Fitting a helical minibinder to a Roseiflexus phasin

The surface this binder covered ran along the helices of a phasin domain-containing protein from Roseiflexus: a long stretch of methionines, aromatic rings and small side chains, dotted with polar groups. The binder, 89 residues long, laid two helices against it. All structures and binding effects here were computed rather than measured, and may be mistaken.

Target: MTNKNAEDAVRKTYSSAQEMVGKSVKAWTELVAVSTDMAYEMVLKNWNYSRSIRSSAEQALEDALNTQARFAKEMMGVWKDYAESVSDIISKTTRKE

Starting binder: MSENEKLKKVVKEILKVLKKSQAKAEKYFKELIKSNKKVVKALKKHNANPKITKAMEKVVKVQTKEYKTHKKETKDEEKILKEALKKLS

Structure prediction before any mutation:
Amino acid sequence: MTNKNAEDAVRKTYSSAQEMVGKSVKAWTELVAVSTDMAYEMVLKNWNYSRSIRSSAEQALEDALNTQARFAKEMMGVWKDYAESVSDIISKTTRKE
Amino acid sequence: MSENEKLKKVVKEILKVLKKSQAKAEKYFKELIKSNKKVVKALKKHNANPKITKAMEKVVKVQTKEYKTHKKETKDEEKILKEALKKLS
Repeated sequence: MTNKNAEDAVRKTYSSAQEMVGKSVKAWTELVAVSTDMAYEMVLKNWNYSRSIRSSAEQALEDALNTQARFAKEMMGVWKDYAESVSDIISKTTRKE
Repeated sequence: MSENEKLKKVVKEILKVLKKSQAKAEKYFKELIKSNKKVVKALKKHNANPKITKAMEKVVKVQTKEYKTHKKETKDEEKILKEALKKLS
């Protein structure tokens, strides 16, 4: 009984990690795309308005775009590494069956 | 090592990896949110079009909500694993 409950919890965690990877990839791709589109529209629409806001806002926007690109890459890696680590832990426990 | 001890070790190792993954995710979420807050601040400082400023504020709000959702999901997984560990003890 107790061992079955623990096995069920591990199995649920493994399935949850796989699902989180899939959801995270989809969610981050959509979030990054929406944020990038808004940023480009902002830059294009504000390009000809004012010299003072152009230079300051353009720098902040460029930094934000670089951060968004890094975020997408790093978060996909975080959840991929998590899923692989969980799989490795389970494999080491069941190796040589 | 007994079957019970193997499962206990597995749960403990998964908990450790989950916490490590959450710490990294938290760092990247905070960096993302902070960078877009800087854009909002710059737009306000230079009296940019209010529609654009409000749109960026909405982006920050959405990103903050996604961070909170991710944190809650990780806490729920942590709770399940801790309950399993308690029953193995």

Each step edited the parent sequence, meaning the best binder so far.

The first step combined I14M, A25M, Y28N and K87S. I14 had rested on the target's V10, V86 and I89, A25 on its M75, and Y28 on its F71, E74, M75 and V78; K87 was peripheral. Put simply, these edits made the binder stick less tightly in the prediction. No reliable pose emerged. Asparagine may have covered Y28's greasy patch poorly.

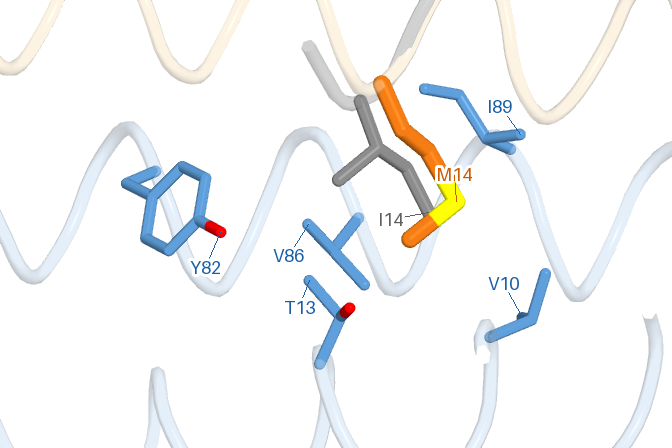
I14M beside target V10, V86 and I89, with the old side chain gray, the new one orange and target residues blue. In every panel, a dashed line is a polar contact in that particular model; the text goes by what most predictions agree on, which may be fewer bonds.

Next came K6G, V39T, M56G and E77N. V39 had touched the target's A60 and E77 had hydrogen-bonded to its S16 and Y82, while K6 and M56 made little contact. The mutant was expected to bind less avidly than the parent sequence. Its placement was uncertain, perhaps because glycines loosened both helices.

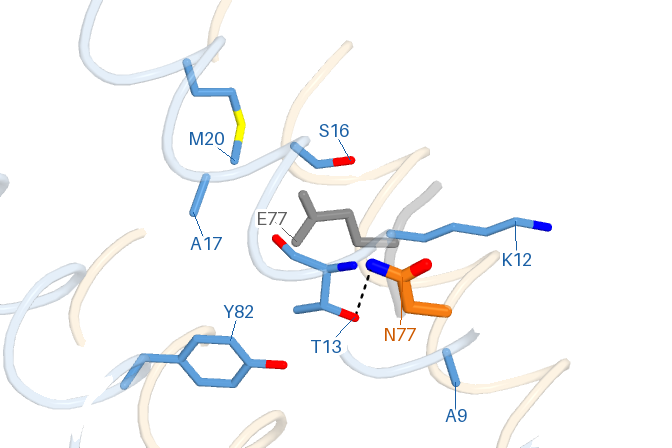
E77N near target S16 and Y82.

Y28L and F29Y changed neighboring rings that both lay against the target's F71. Predicted affinity turned out higher, and the pair was kept. L28 still covered the target's F71, E74 and M75, while Y29 added its L31 and M75. Binder S21 and A25 reached the target's W79, suggesting that the first helix had settled more snugly.

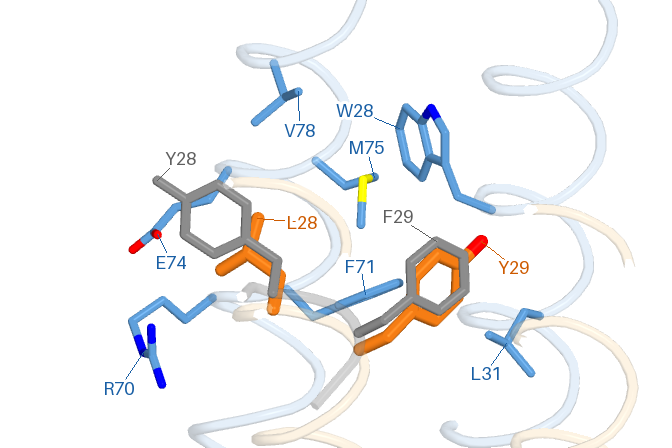
Y28L and F29Y with target L31, F71, E74 and M75.

S21N, L28I, L32I and Q63N followed. S21 had sat against the target's W79 and Y82, and both leucines against its F71; Q63 only grazed the surface. In this model, the edits appeared to leave the binder much worse at binding. No dependable pose was found. Isoleucine branches close to the backbone and may have fitted badly around that ring.

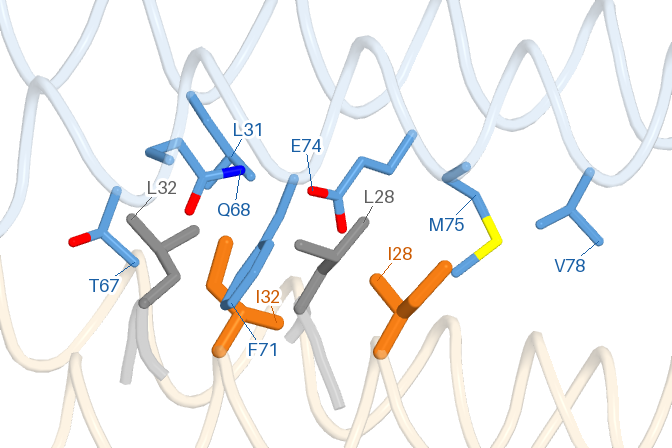
L28I and L32I around target Q68, F71 and M75.

A25I, L28N, Y29A and S35D altered three residues touching the target's M75 and a serine on its A64 and T67. Following these edits, predicted binding was sharply reduced. The model could not place the binder with confidence; losing two large nonpolar surfaces was a plausible cause.

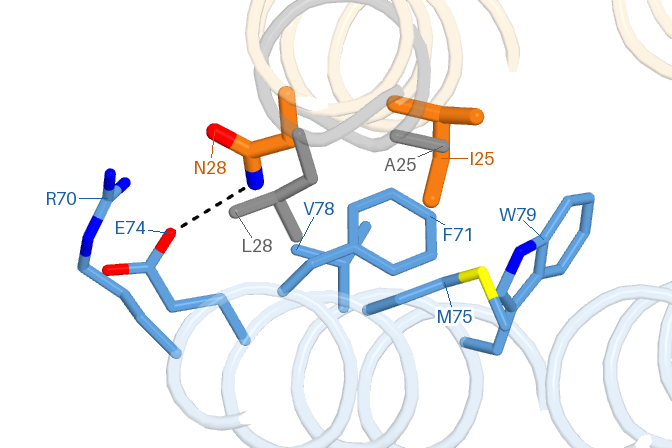
L28N and A25I near target F71, M75 and W79.

The next step made N4L, V10I, L18E and E73Q. V10 had met the target's I89 and T93, and L18 its M20 and Y82; the other two scarcely made contact. Put simply, the modelled binder stuck less tightly. I10 kept the same partners, but E18 lost the target's M20 and the pose shifted. A charge among nonpolar neighbors may have been unwelcome.

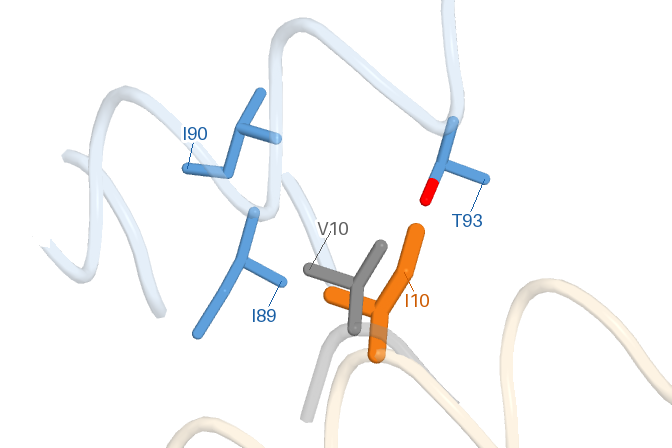
V10I beside target I89 and T93.

E77H came alone, replacing a glutamate that in this parent sequence lay on the target's A17 and M20 without hydrogen bonds. The mutant was expected to bind more avidly, and it was carried forward. H77 retained those contacts and hydrogen-bonded to the target's S16 and Y82. Its ring probably suited the site by offering both a flat packing face and polar nitrogens.

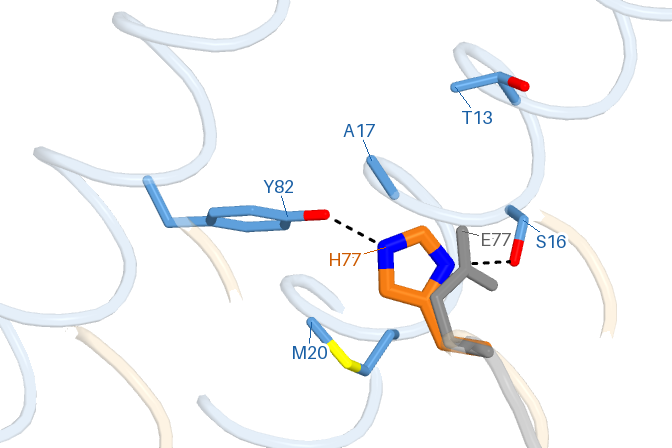
E77H among target S16, A17, M20 and Y82.

Then came L7G, S21G, Y29E and T74S. L7 had touched the target's A6 and V10, Y29 its F71 and M75, and both S21 and T74 its W79. Computed affinity turned out far lower. The pose moved, G7 and S74 lost steady contact, and G21 nearly did. E29 kept its neighbors, but likely at the cost of pressing a charge against them.

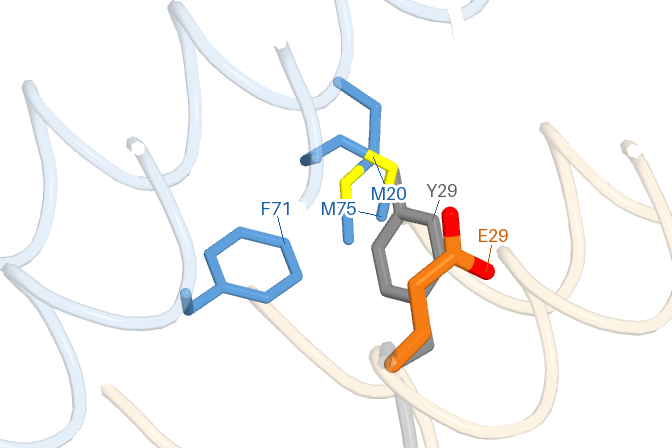
Y29E near target F71 and M75, with the old binder laid onto the new pose.

S35A, Q63H, E66H and E73L replaced four polar residues. S35 had lain on the target's A64 and T67 and E66 on its L31, while Q63 and E73 only brushed it. In this model, the set appeared to improve binding, and all four stayed. Both histidines met the target's W28, H63 hydrogen-bonded to its Q68, and L73 leaned on its K23. Broader packing probably helped, though no edit was tested alone.

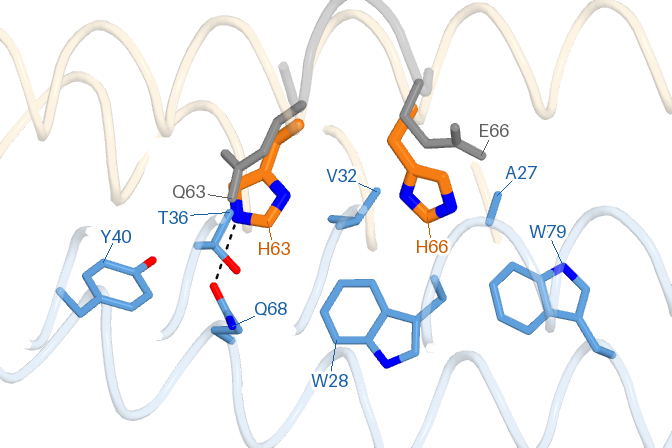
E66H and Q63H with target W28, Q68 and W79.

E13F, L18W, L32M and H77R were tried next. E13 had touched the target's I89, L18 its M20 and Y82, and L32 its F71 patch, while H77 bridged its S16 and Y82. Following these edits, modelled binding was greatly reduced. No trustworthy pose remained. Arginine may have been too long to stand in for histidine, and tryptophan may have crowded its neighbors.

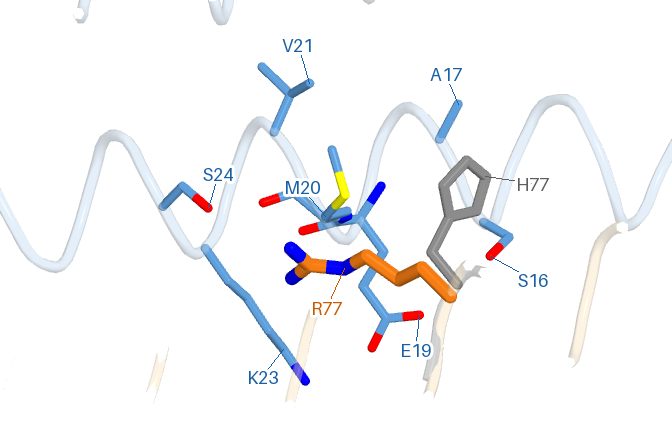
H77R near target S16, A17 and M20, with the variant laid onto the earlier design's pose.

Another step combined L18M, K51M, A55V and L73D. L18 had lain on the target's M20 and Y82 and L73 on its K23; K51 and A55 skimmed its M42. Put simply, the binder was predicted to stick about as before, so the parent sequence stood. V55 packed against the target's A39 and V43 and D73 formed a salt bridge with its K23, but M18 lost its M20. Gains and losses may have cancelled.

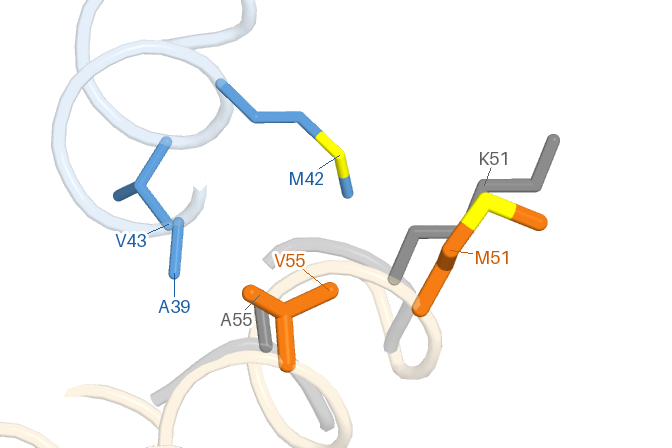
A55V and K51M near target A39, M42 and V43.

V17L and N49D changed a valine on the target's Y82 and a loop residue with no steady partner. The mutant was expected to bind much like the parent sequence, and was set aside. L17 kept the same contact, and D49 reached the target's Y49 without evident benefit.

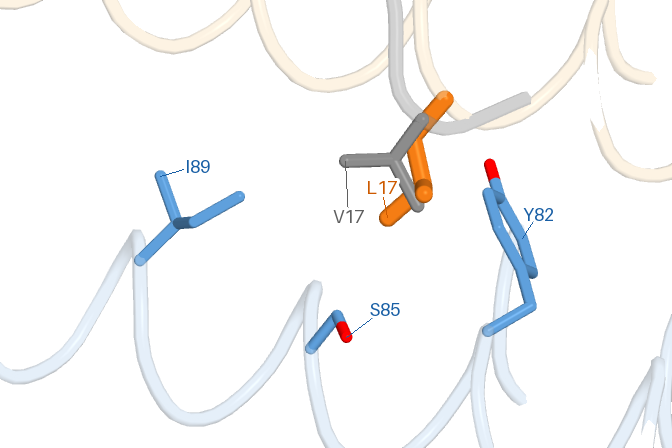
V17L beside target Y82.

A25S, N36W, H46E and V62M came together. A25 had touched the target's M75 and V62 its V32 and T36, while N36 and H46 hydrogen-bonded to its Y40 and S56, respectively. Predicted affinity turned out higher, and the set was adopted. W36 spread across the target's A39, L61, A64 and L65, M62 covered its L31, V34 and M38, and E46 hydrogen-bonded to the backbone of its S56 and A57. The larger nonpolar side chains likely filled unused space, though the credit could not be divided.

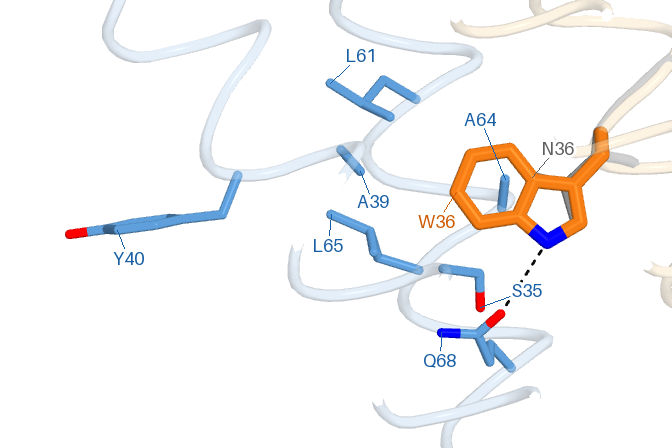
N36W among target A39, L61, A64, L65 and Q68.

S21G, A35V, I52A and K87A followed. S21 had touched the target's W79, A35 its A64 and T67, and I52 its N46; K87 had no regular partner. In this model, the edits appeared to leave the binder better at binding, and they were kept. V35 held the same neighbors, A52 added the target's M42, and binder K24 formed a salt bridge with its E74. Hydrogen bonds to the target's Q68 disappeared, so the contacts only partly explained the gain. S21G had also appeared in a losing set, leaving its own effect unclear.

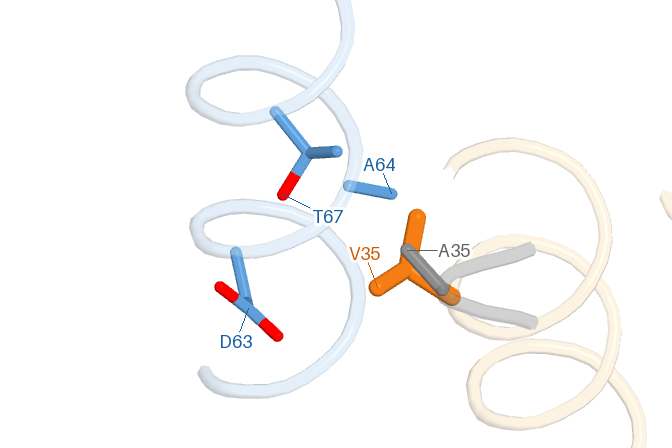
A35V beside target A64 and T67.

V10A and N49D altered a valine on the target's I89 and T93 and an asparagine now hydrogen-bonded to its N46. Following these edits, predicted binding was essentially unaltered, and neither was retained. A10 lost the target's I89 and D49 lost the hydrogen bond, suggesting that neither contact was critical.

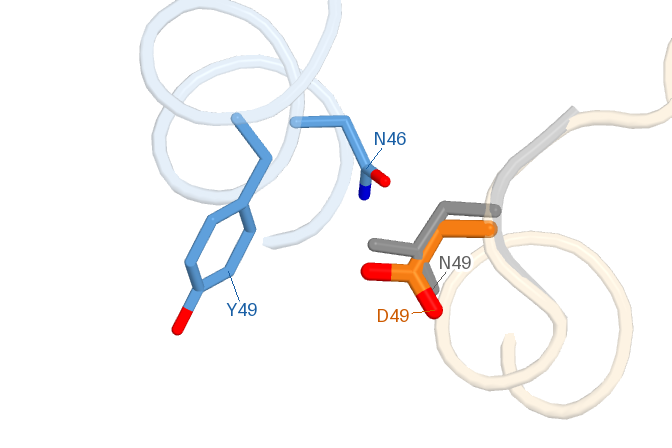
N49D near target N46 and Y49.

Then came A52D, M62D, T74V and H77D. A52 had packed on the target's M42 and N46, M62 on its L31, V34 and M38, T74 on its W79, and H77 around its S16 and Y82. Put simply, the binder stuck far less tightly in the prediction. V74 kept its contact, but D62 barely reached the target and D77 retained only a hydrogen bond to its Y82. Short, charged aspartates probably could not replace the lost packing.

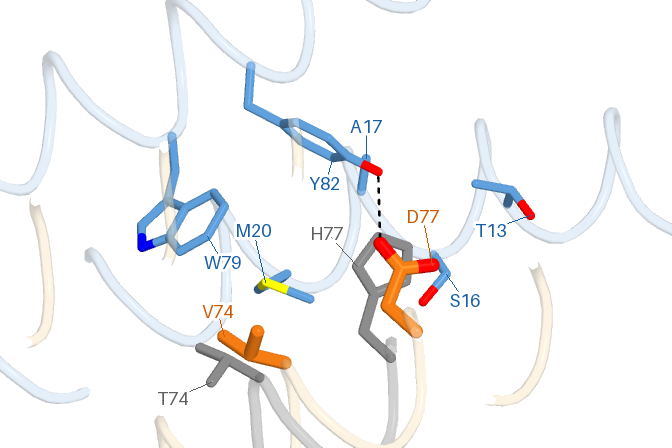
H77D and T74V near target S16, M20, W79 and Y82.

The best design was the one completed by S21G, A35V, I52A and K87A. It had a confidently modelled interface and was predicted to bind far better than the start.

Final binder: MSENEKLKKVVKEILKVLKKGQAKSEKLYKELIKVWKKVVKALKKENANPKATKAMEKVVKMHTKHYKTHKKLTKDHEKILKEALKALS

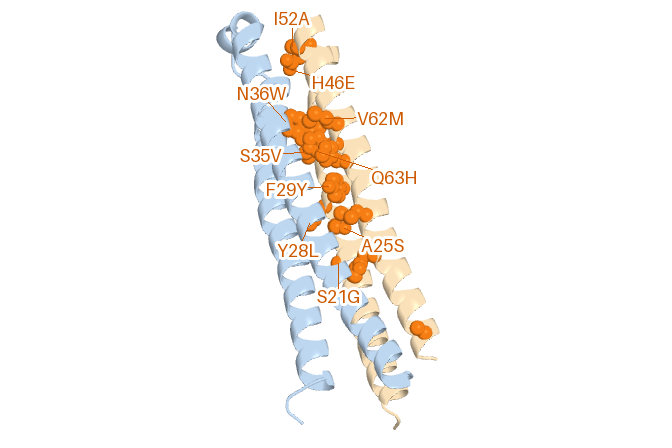
The whole final complex, with the target pale blue, the binder pale orange and side chains that differ from the start as orange spheres.

For this target, the predictions favored continuous nonpolar cover: binder L28, Y29 and L32 around the target's F71 and M75, I14 and L18 against its Y82, a large ring at binder position 36 by its L61 and L65, and methionine at binder position 62 along its L31 and M38. Histidine at binder position 77, which both packed and hydrogen-bonded, was the only gain traced to a single edit. Polar partners suited the margins, with binder K24 and E31 facing the target's E74 and R70, and E46 at its S56. The predictions disfavored sets that put charges or short polar side chains on the greasy patches, introduced several glycines into the helices, or gave up that histidine.